# A nanobody against an HPt domain-containing protein

The target, an HPt domain-containing protein from Nitrospinota: MTSLPPTYDEAVALANCDGDDELFREIVEIYLEDSPTIVKNLKQAVMDSDAANIEKFAHALKGASGNICAEPVCDLAQMIERMGRKNELSEVRDVYRKLVKEFIRLKDSLDIMMMRASDLDDQVQ

The starting nanobody, numbered sequentially along its chain: QVQLQESGGGLVQAGGSLRLSCAASGSIFDLNLMGWYRQAPGKQREFVAISIDDDTYTAGSVKGRFTISRDNAKNTVYLQMNSLEPEDTAVYYCNVQDIFNRYWGQGTQVTVSA

Modelled complex:
Amino acid sequence: MTSLPPTYDEAVALANCDGDDELFREIVEIYLEDSPTIVKNLKQAVMDSDAANIEKFAHALKGASGNICAEPVCDLAQMIERMGRKNELSEVRDVYRKLVKEFIRLKDSLDIMMMRASDLDDQVQ
Amino acid sequence: QVQLQESGGGLVQAGGSLRLSCAASGSIFDLNLMGWYRQAPGKQREFVAISIDDDTYTAGSVKGRFTISRDNAKNTVYLQMNSLEPEDTAVYYCNVQDIFNRYWGQGTQVTVSA
């Protein structure tokens, strides 16, 4: 019965696309393509204690993650965004580590969903 | 480039135990996931257990029977499988990923006979 907490709410995300599976998969593909760079830039901003860029990149990730109903990443990005906005950075590295963990879980879930949607000659061989 | 070396699969009777291991070599970006997925014939690949940093997550169907552990010094993840059931029969895949890349092992067969 118990499983990992969901990384995104697929039912809600698909409903927001009016049940259009193809549109939803296109939105996910864009997220998978763009979001790793946002997380990398956020990492650099955190390492540099650059509050303005922490806010900027956390805001971008929050918006992108919200588009696919990925609440765990979205909520952590919002926490980091707020820390950047307030220039209160003492906890930002710890929250960033939690965000990266959730982001990797999310990416894993999305990658698997996308693999199922297409017949894969698995490139991992 | 990351290469994965899996071991530990095989044939076992129901109630028995197996220990899978997977060693990753090469450069992995910073914080990463190491874990195990499985695929039975005619079924979709499914999550079994993952380790990220000092957190672990285990699928409900194997919770209490399977334990994931990790040796960061060796970049190696382990899956201790106890109280094995015929329903656990599958190809088990090692998985390593960071924020950019995902790597899969070749898979190792686990067969549990009644």

All structures and outcomes here are computed predictions about the interface, not measurements.

## CDR1 and CDR3 near the target's Val100

Q: In the starting binder, our first reference, Leu31 rests on the target's Val100, while Asp98 grazes Ile104 and Lys107. Is the L31I, D98Q mutant predicted to bind more strongly or more weakly?

A: Much more strongly, and it becomes the reference. Ile31 reaches the target's Arg97, Val100 and Ile104, while Gln98 stays peripheral. The binder's Ile99 gains contact with Pro36 and Val100, and its Asp30 pairs with Arg97, though its Asp53 loses a salt bridge to Lys101. Better hydrophobic packing may explain the gain, but neither replacement is tested alone.

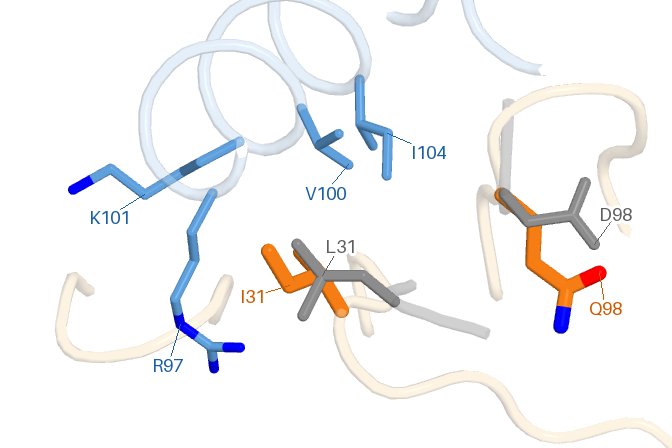
L31I and D98Q near target Arg97, Val100, Lys101 and Ile104, with old side chains gray, new ones orange and target residues blue. Dashes in these pictures mark polar contacts in a single prediction; only those that persist from model to model count as bonds in the text.

Q: The binder's Phe100, in CDR3, lies against the target's Pro36, Thr37 and Lys40. Would F100V strengthen predicted binding?

A: No, it would weaken it greatly. Valine only brushes Pro36, Lys40 and Lys107, and the binder's Ile31 loses Arg97 and Val100. Valine probably cannot cover the surface that the flat ring does.

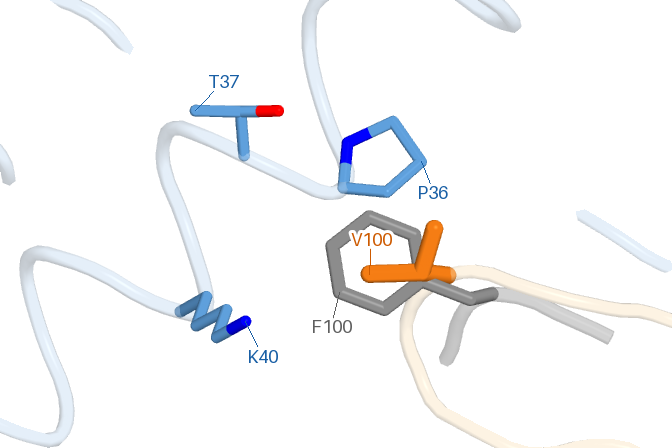
F100V beside target Pro36, Thr37 and Lys40.

Q: The binder's Asp30 forms a salt bridge with the target's Arg97, and its Ile99 nestles among Pro36, Val39, Val100, Phe103 and Ile104. Are D30E and I99F together worth keeping?

A: No, predicted binding declines sharply, and the mutant cannot be placed reliably on the target. In such cases the new contacts are unknown, so explanations are tentative. A ring may fit isoleucine's niche poorly, or the longer acid may be at fault.

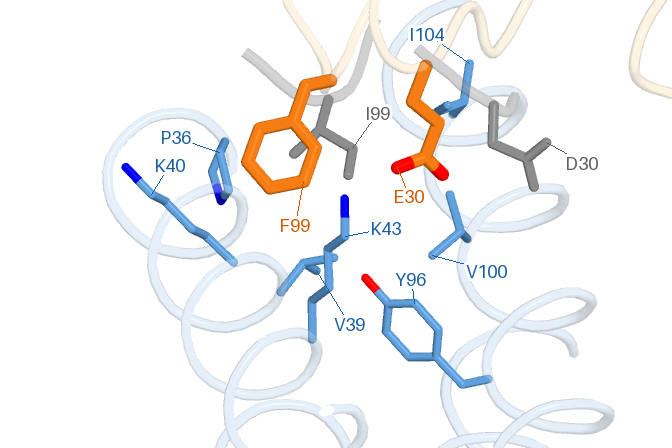
I99F and D30E laid onto the reference pose, near target Pro36, Val39, Lys43, Val100 and Ile104.

Q: The binder's Ile31 touches the target's Arg97, Val100 and Ile104, while Asp53, in CDR2, pairs with Arg97 and leans on Lys101. Should we expect I31K with D53Y to bind more strongly or more weakly?

A: Far more weakly, with no dependable pose. Adding a positive charge and removing a negative one beside a basic patch may both hurt.

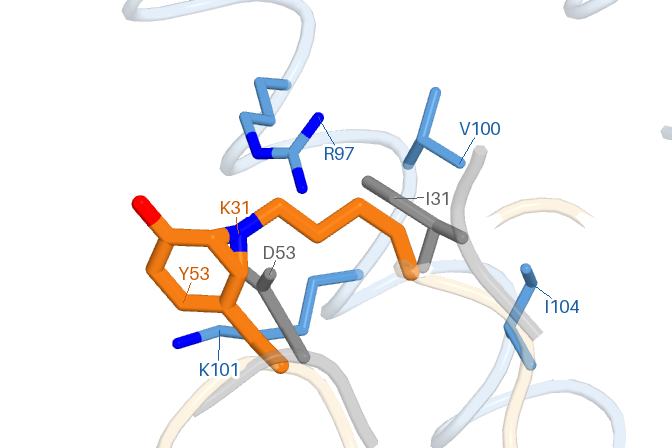
I31K and D53Y laid onto the reference pose, near target Arg97, Val100, Lys101 and Ile104.

## Leu33 and the surrounding loops

Q: The binder's Leu33, in CDR1, sits against the target's Ile104 and Asp108. Would L33W make modelled binding stronger?

A: No, much weaker, and no convincing complex emerges. Tryptophan may be too bulky for a spot so close to the target helix.

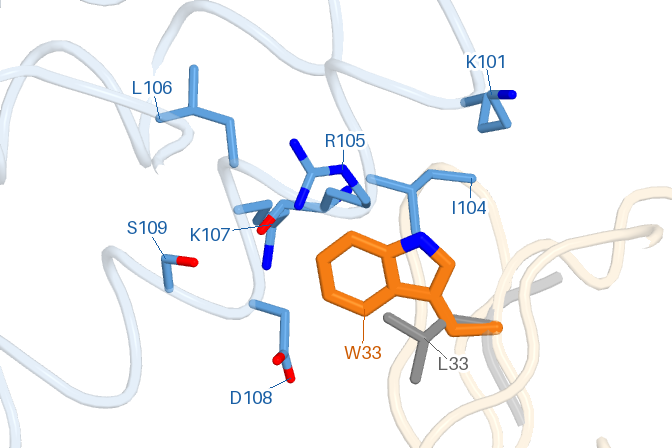
L33W laid onto the reference pose, near target Ile104, Arg105 and Asp108.

Q: L33F puts a smaller ring where the binder's leucine meets the target's Ile104 and Asp108. Is it worth adopting?

A: No, predicted binding falls steeply and the pose is uncertain. Phenylalanine is also hydrophobic, so shape seems to matter here.

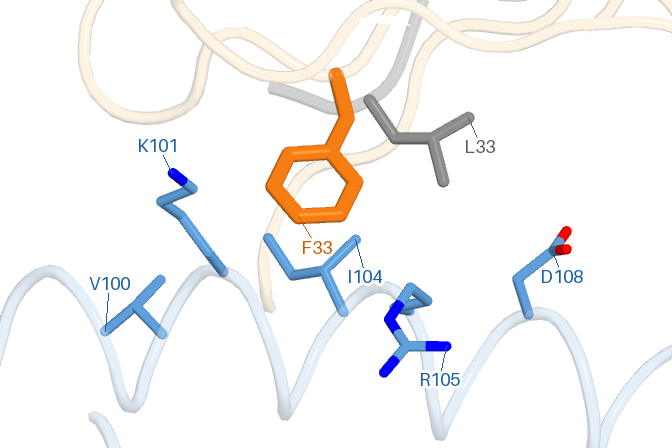
L33F beside target Ile104, Arg105 and Asp108.

Q: The binder's Tyr57, in CDR2, covers the target's Leu4, Pro5 and Arg105, and its Phe100 covers Pro36, Thr37 and Lys40. Is Y57T with F100W predicted to be stronger or weaker than the reference?

A: Much weaker, without a reliable placement. Threonine probably covers less than tyrosine, and tryptophan may fit differently from phenylalanine, but their effects cannot be separated.

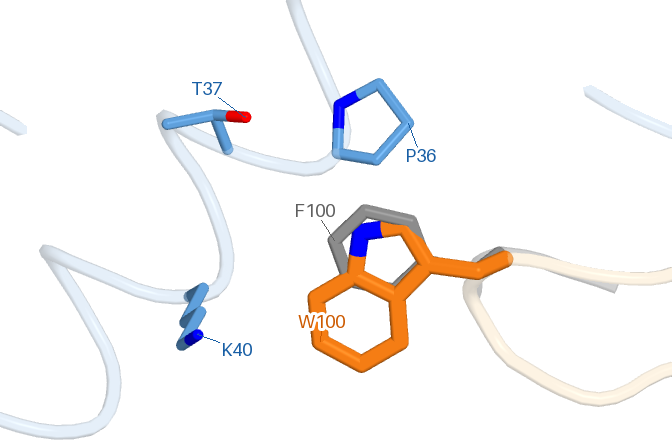
F100W beside target Pro36, Thr37 and Lys40.

Q: The binder's Ile31 meets the target's Arg97, Val100 and Ile104; Ile52 meets Lys101, Ile104 and Arg105; and Tyr57 meets Leu4, Pro5 and Arg105. Would I31Y, I52Q and Y57S together strengthen predicted binding?

A: No, it would weaken greatly, leaving the pose in doubt. Three packing residues change size or polarity at once, and any could be responsible.

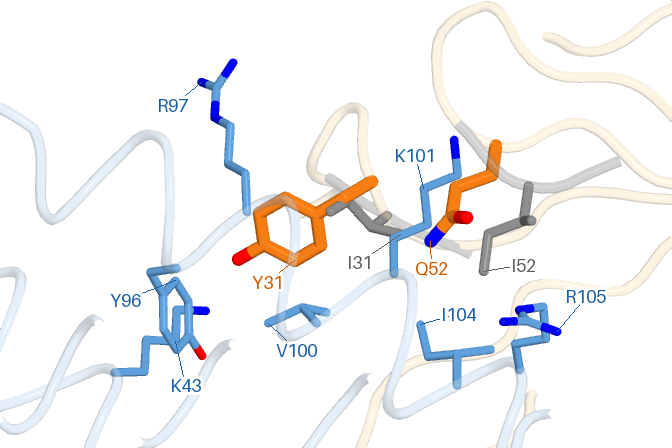
I31Y and I52Q near target Arg97, Val100, Lys101, Ile104 and Arg105.

Q: L33V shortens the binder side chain that touches the target's Ile104 and Asp108. Is this replacement worth keeping?

A: No, computed binding drops sharply, with no trustworthy pose. Both larger and smaller hydrophobic residues fare badly, which suggests that leucine's particular length and branching suit the site.

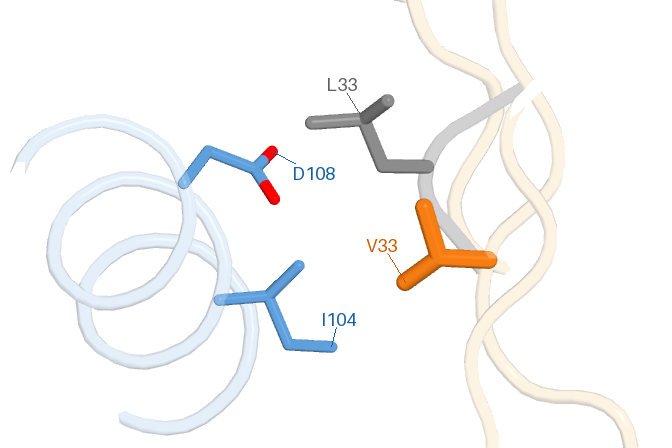
L33V beside target Ile104 and Asp108.

Q: The binder's Leu33 contacts the target's Ile104 and Asp108, and its Phe100 contacts Pro36, Thr37 and Lys40. Is the L33I, F100Y mutant expected to bind more strongly or more weakly?

A: Far more weakly, and it finds no clear placement. Both replacements look conservative, yet isoleucine branches closer to the backbone and tyrosine adds a hydroxyl. Either might disturb a close fit.

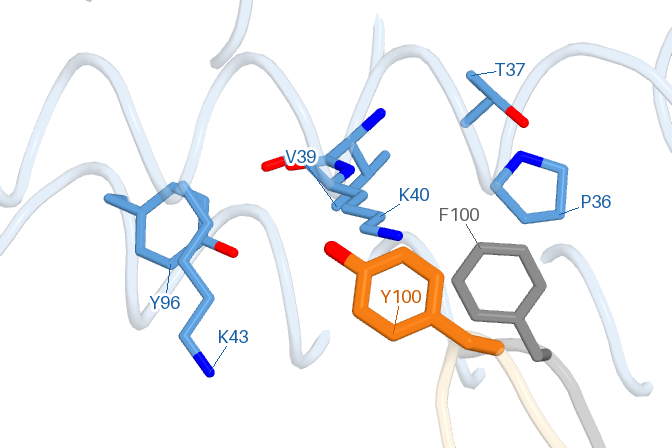
F100Y near target Pro36, Thr37, Val39 and Lys40.

Q: The binder's Asp30 and Asp55 form salt bridges with the target's Arg97 and Lys101, respectively, and its Ile99 occupies the patch around Val39 and Val100. Would D30G, D55N and I99L together improve predicted binding?

A: No, it would become much weaker, with no credible pose. Losing two acids that face basic residues is a plausible cause, though leucine's different branching may contribute.

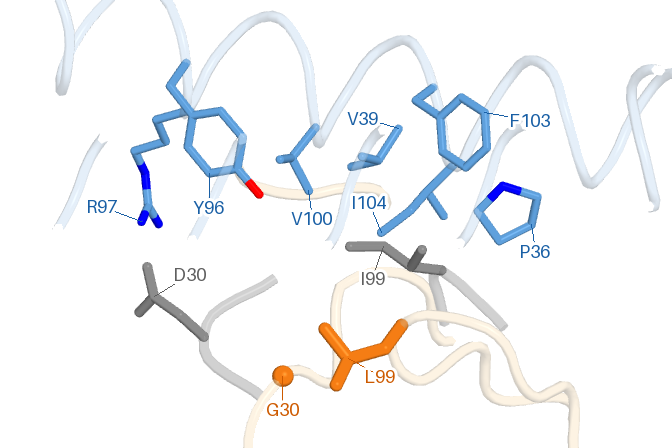
I99L and D30G laid onto the reference pose, near target Pro36, Val39, Arg97, Val100 and Phe103.

Q: The binder's Leu33 rests on the target's Ile104 and Asp108, while its Ala59 hardly reaches Ser3. Are L33Y and A59Y worth adopting together?

A: No, modelled binding declines greatly and the complex is uncertain. This matches the other rings at position 33, so it says little about A59Y.

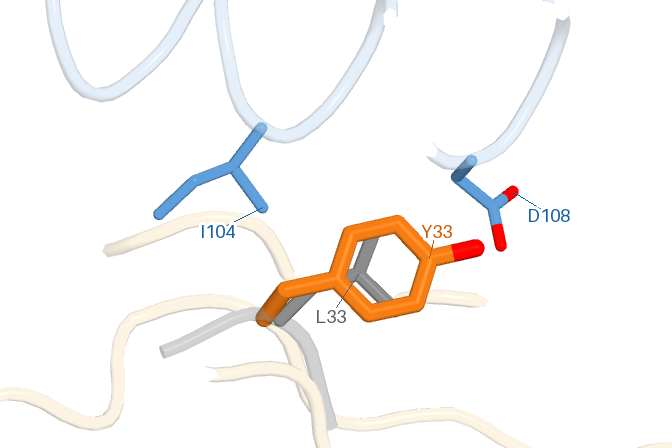
L33Y laid onto the reference pose, beside target Ile104 and Asp108.

## The charged stretch from Arg97 to Asp111 on the target

Q: The binder's Asp53 pairs with the target's Arg97 and touches Lys101, while Arg102, in CDR3, forms a salt bridge with Asp108. Is D53T with R102K predicted to be stronger or weaker?

A: Much weaker, with no settled pose. Lysine keeps the positive charge, whereas threonine gives up the negative one. That makes D53T a reasonable suspect, though it is not tested alone.

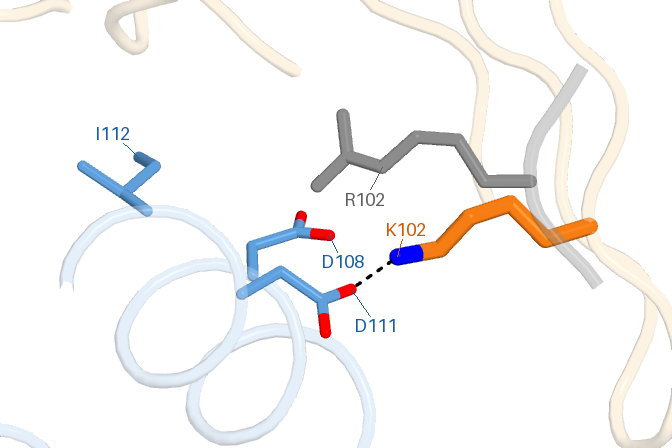
R102K near target Asp108, Asp111 and Ile112.

Q: The binder's Gln97, in CDR3, lies against the target's Ile104 and Asp108. Would Q97N strengthen predicted binding?

A: Yes, greatly, and this mutant becomes the reference. Asn97 stays against Asp108 and forms hydrogen bonds with Lys107, Asp108 and Asp111, although the binder's Ile99 loses touch with Phe103. An amide can both donate and accept hydrogen bonds, and the shorter side chain seems to position it better among these charges.

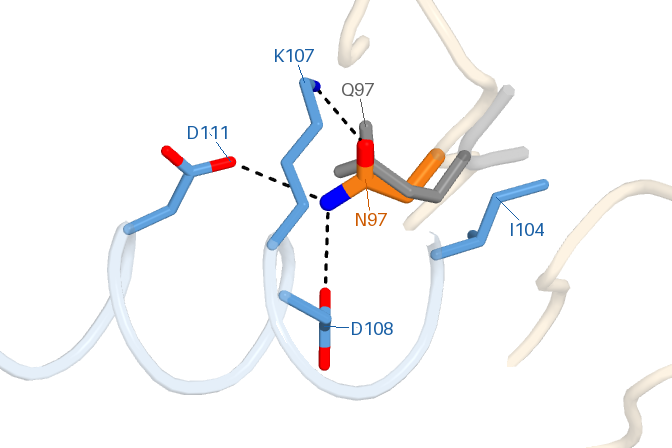
Q97N beside target Ile104, Lys107, Asp108 and Asp111.

Q: The binder's Ile31 now touches the target's Arg97 and Val100; Ile52 touches Lys101, Ile104 and Arg105; and Asn95 hydrogen-bonds to Asp108. Are I31M, I52Y and N95R together worth keeping?

A: No, predicted binding falls sharply, and no reliable pose is found. Arginine could in principle pair with Asp108, but the longer side chains may crowd the interface.

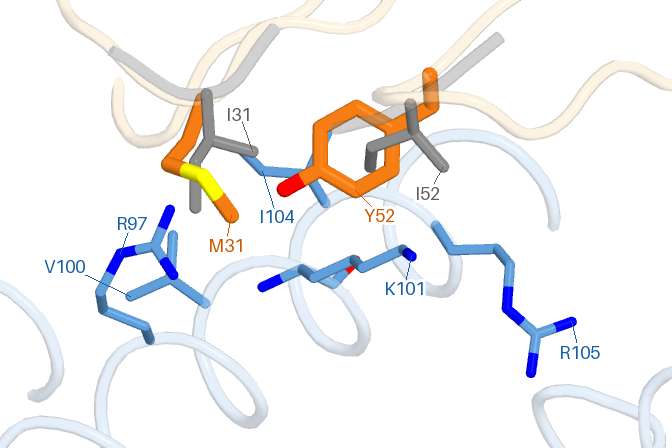
I52Y and I31M near target Arg97, Val100, Lys101, Ile104 and Arg105.

Q: The binder's Thr58 makes a backbone hydrogen bond to the target's Ser3, Asn101 skims Lys107, and Arg102 now forms a salt bridge with Asp111. Is the T58I, N101G, R102S mutant expected to bind more strongly or more weakly?

A: More strongly, so it becomes the reference. Ile58 has no steady target contact, Gly101 remains marginal, and Ser102 hydrogen-bonds to Asp111. The binder's Asn97 gains packing against Ile104 and Lys107, while its Ile99 loses Ile104 and its Phe100 loses Thr37. Smaller residues may let CDR3 settle differently, but the contacts do not clearly explain the gain or single out a replacement.

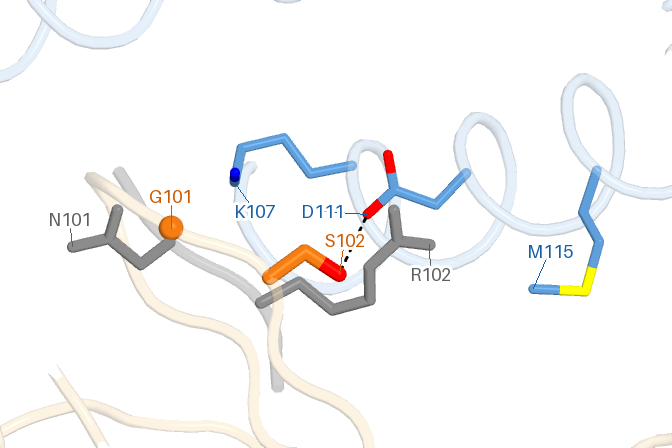
R102S and N101G near target Lys107, Asp111 and Met115.

## The binder's face against Ile104

Q: In this reference, the binder's Leu33 still meets the target's Ile104 and Asp108. Would L33T make predicted binding stronger?

A: No, far weaker, with an uncertain pose. Threonine's hydroxyl might seem to suit Asp108, but like valine it probably lacks leucine's reach and fit.

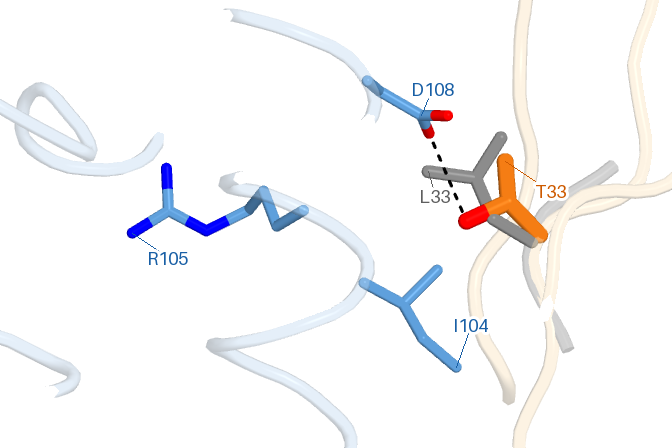
L33T beside target Ile104, Arg105 and Asp108.

Q: The binder's Leu33 touches the target's Ile104 and Asp108, Asp53 engages Arg97 and Lys101, and Phe100 lies on Pro36 and Lys40. Are L33R, D53Q and F100D together worth adopting?

A: No, computed binding declines steeply, without a dependable placement. The new charges could in principle pair with Asp108 and Lys40, but probably cannot make up for losing two hydrophobic side chains and an acid.

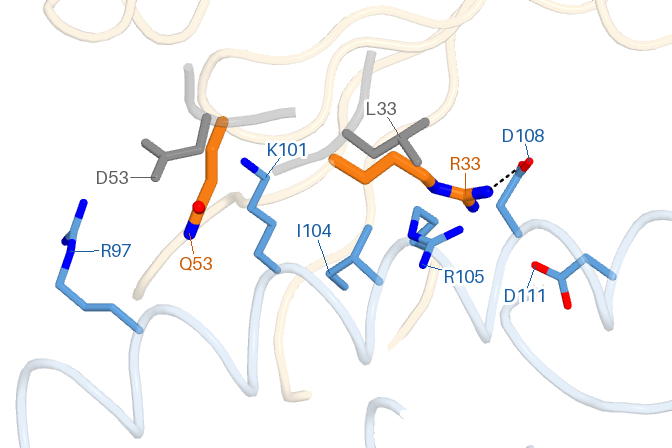
L33R and D53Q near target Arg97, Lys101, Ile104 and Asp108.

## What this target wants from a binder

The best design carries L31I, T58I, Q97N, D98Q, N101G and R102S. It has a confidently modelled interface and is predicted to bind far more strongly than the start.

Its sequence: QVQLQESGGGLVQAGGSLRLSCAASGSIFDINLMGWYRQAPGKQREFVAISIDDDTYIAGSVKGRFTISRDNAKNTVYLQMNSLEPEDTAVYYCNVNQIFGSYWGQGTQVTVSA

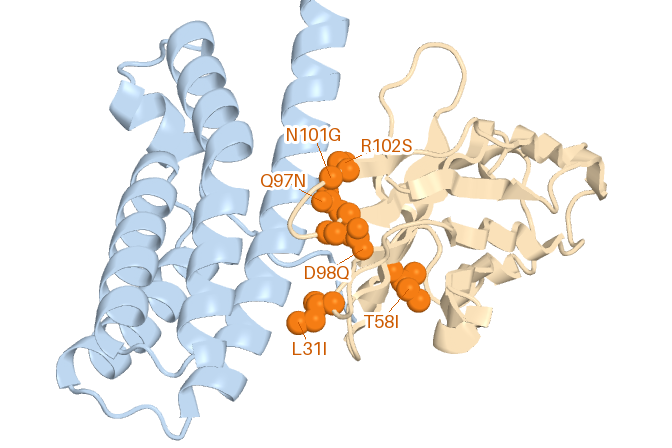
The whole final complex, with the target pale blue, the binder pale orange and side chains that differ from the start as orange spheres.

The predictions favor closely fitted hydrophobic side chains over the target's Pro36, Val39, Val100 and Ile104, supplied by the binder's Ile31, Leu33, Ile52, Ile99 and Phe100. The evidence is clearest for Leu33, where tryptophan, phenylalanine, valine and threonine each fare badly alone, and for Phe100, where valine does.

Around that core, they favor acids at binder positions 30, 53 and 55, facing the target's Arg97 and Lys101, and Tyr57 over Leu4, Pro5 and Arg105, though these positions change only in combinations. Facing Lys107, Asp108 and Asp111, they favor a short amide at binder position 97, while serine can replace the arginine at 102 in the combination tested. The binder's framework also takes part, untested by replacement: Tyr37, Gln44, Arg45, Phe47 and Trp104 together reach the target's Leu4, Asp108, Ile112, Met115 and Arg116.

The predictions argue against replacing the binder's Leu33, shrinking its Phe100, adding bulk or charge to the hydrophobic core, or stripping away the acids that face the target's basic patch.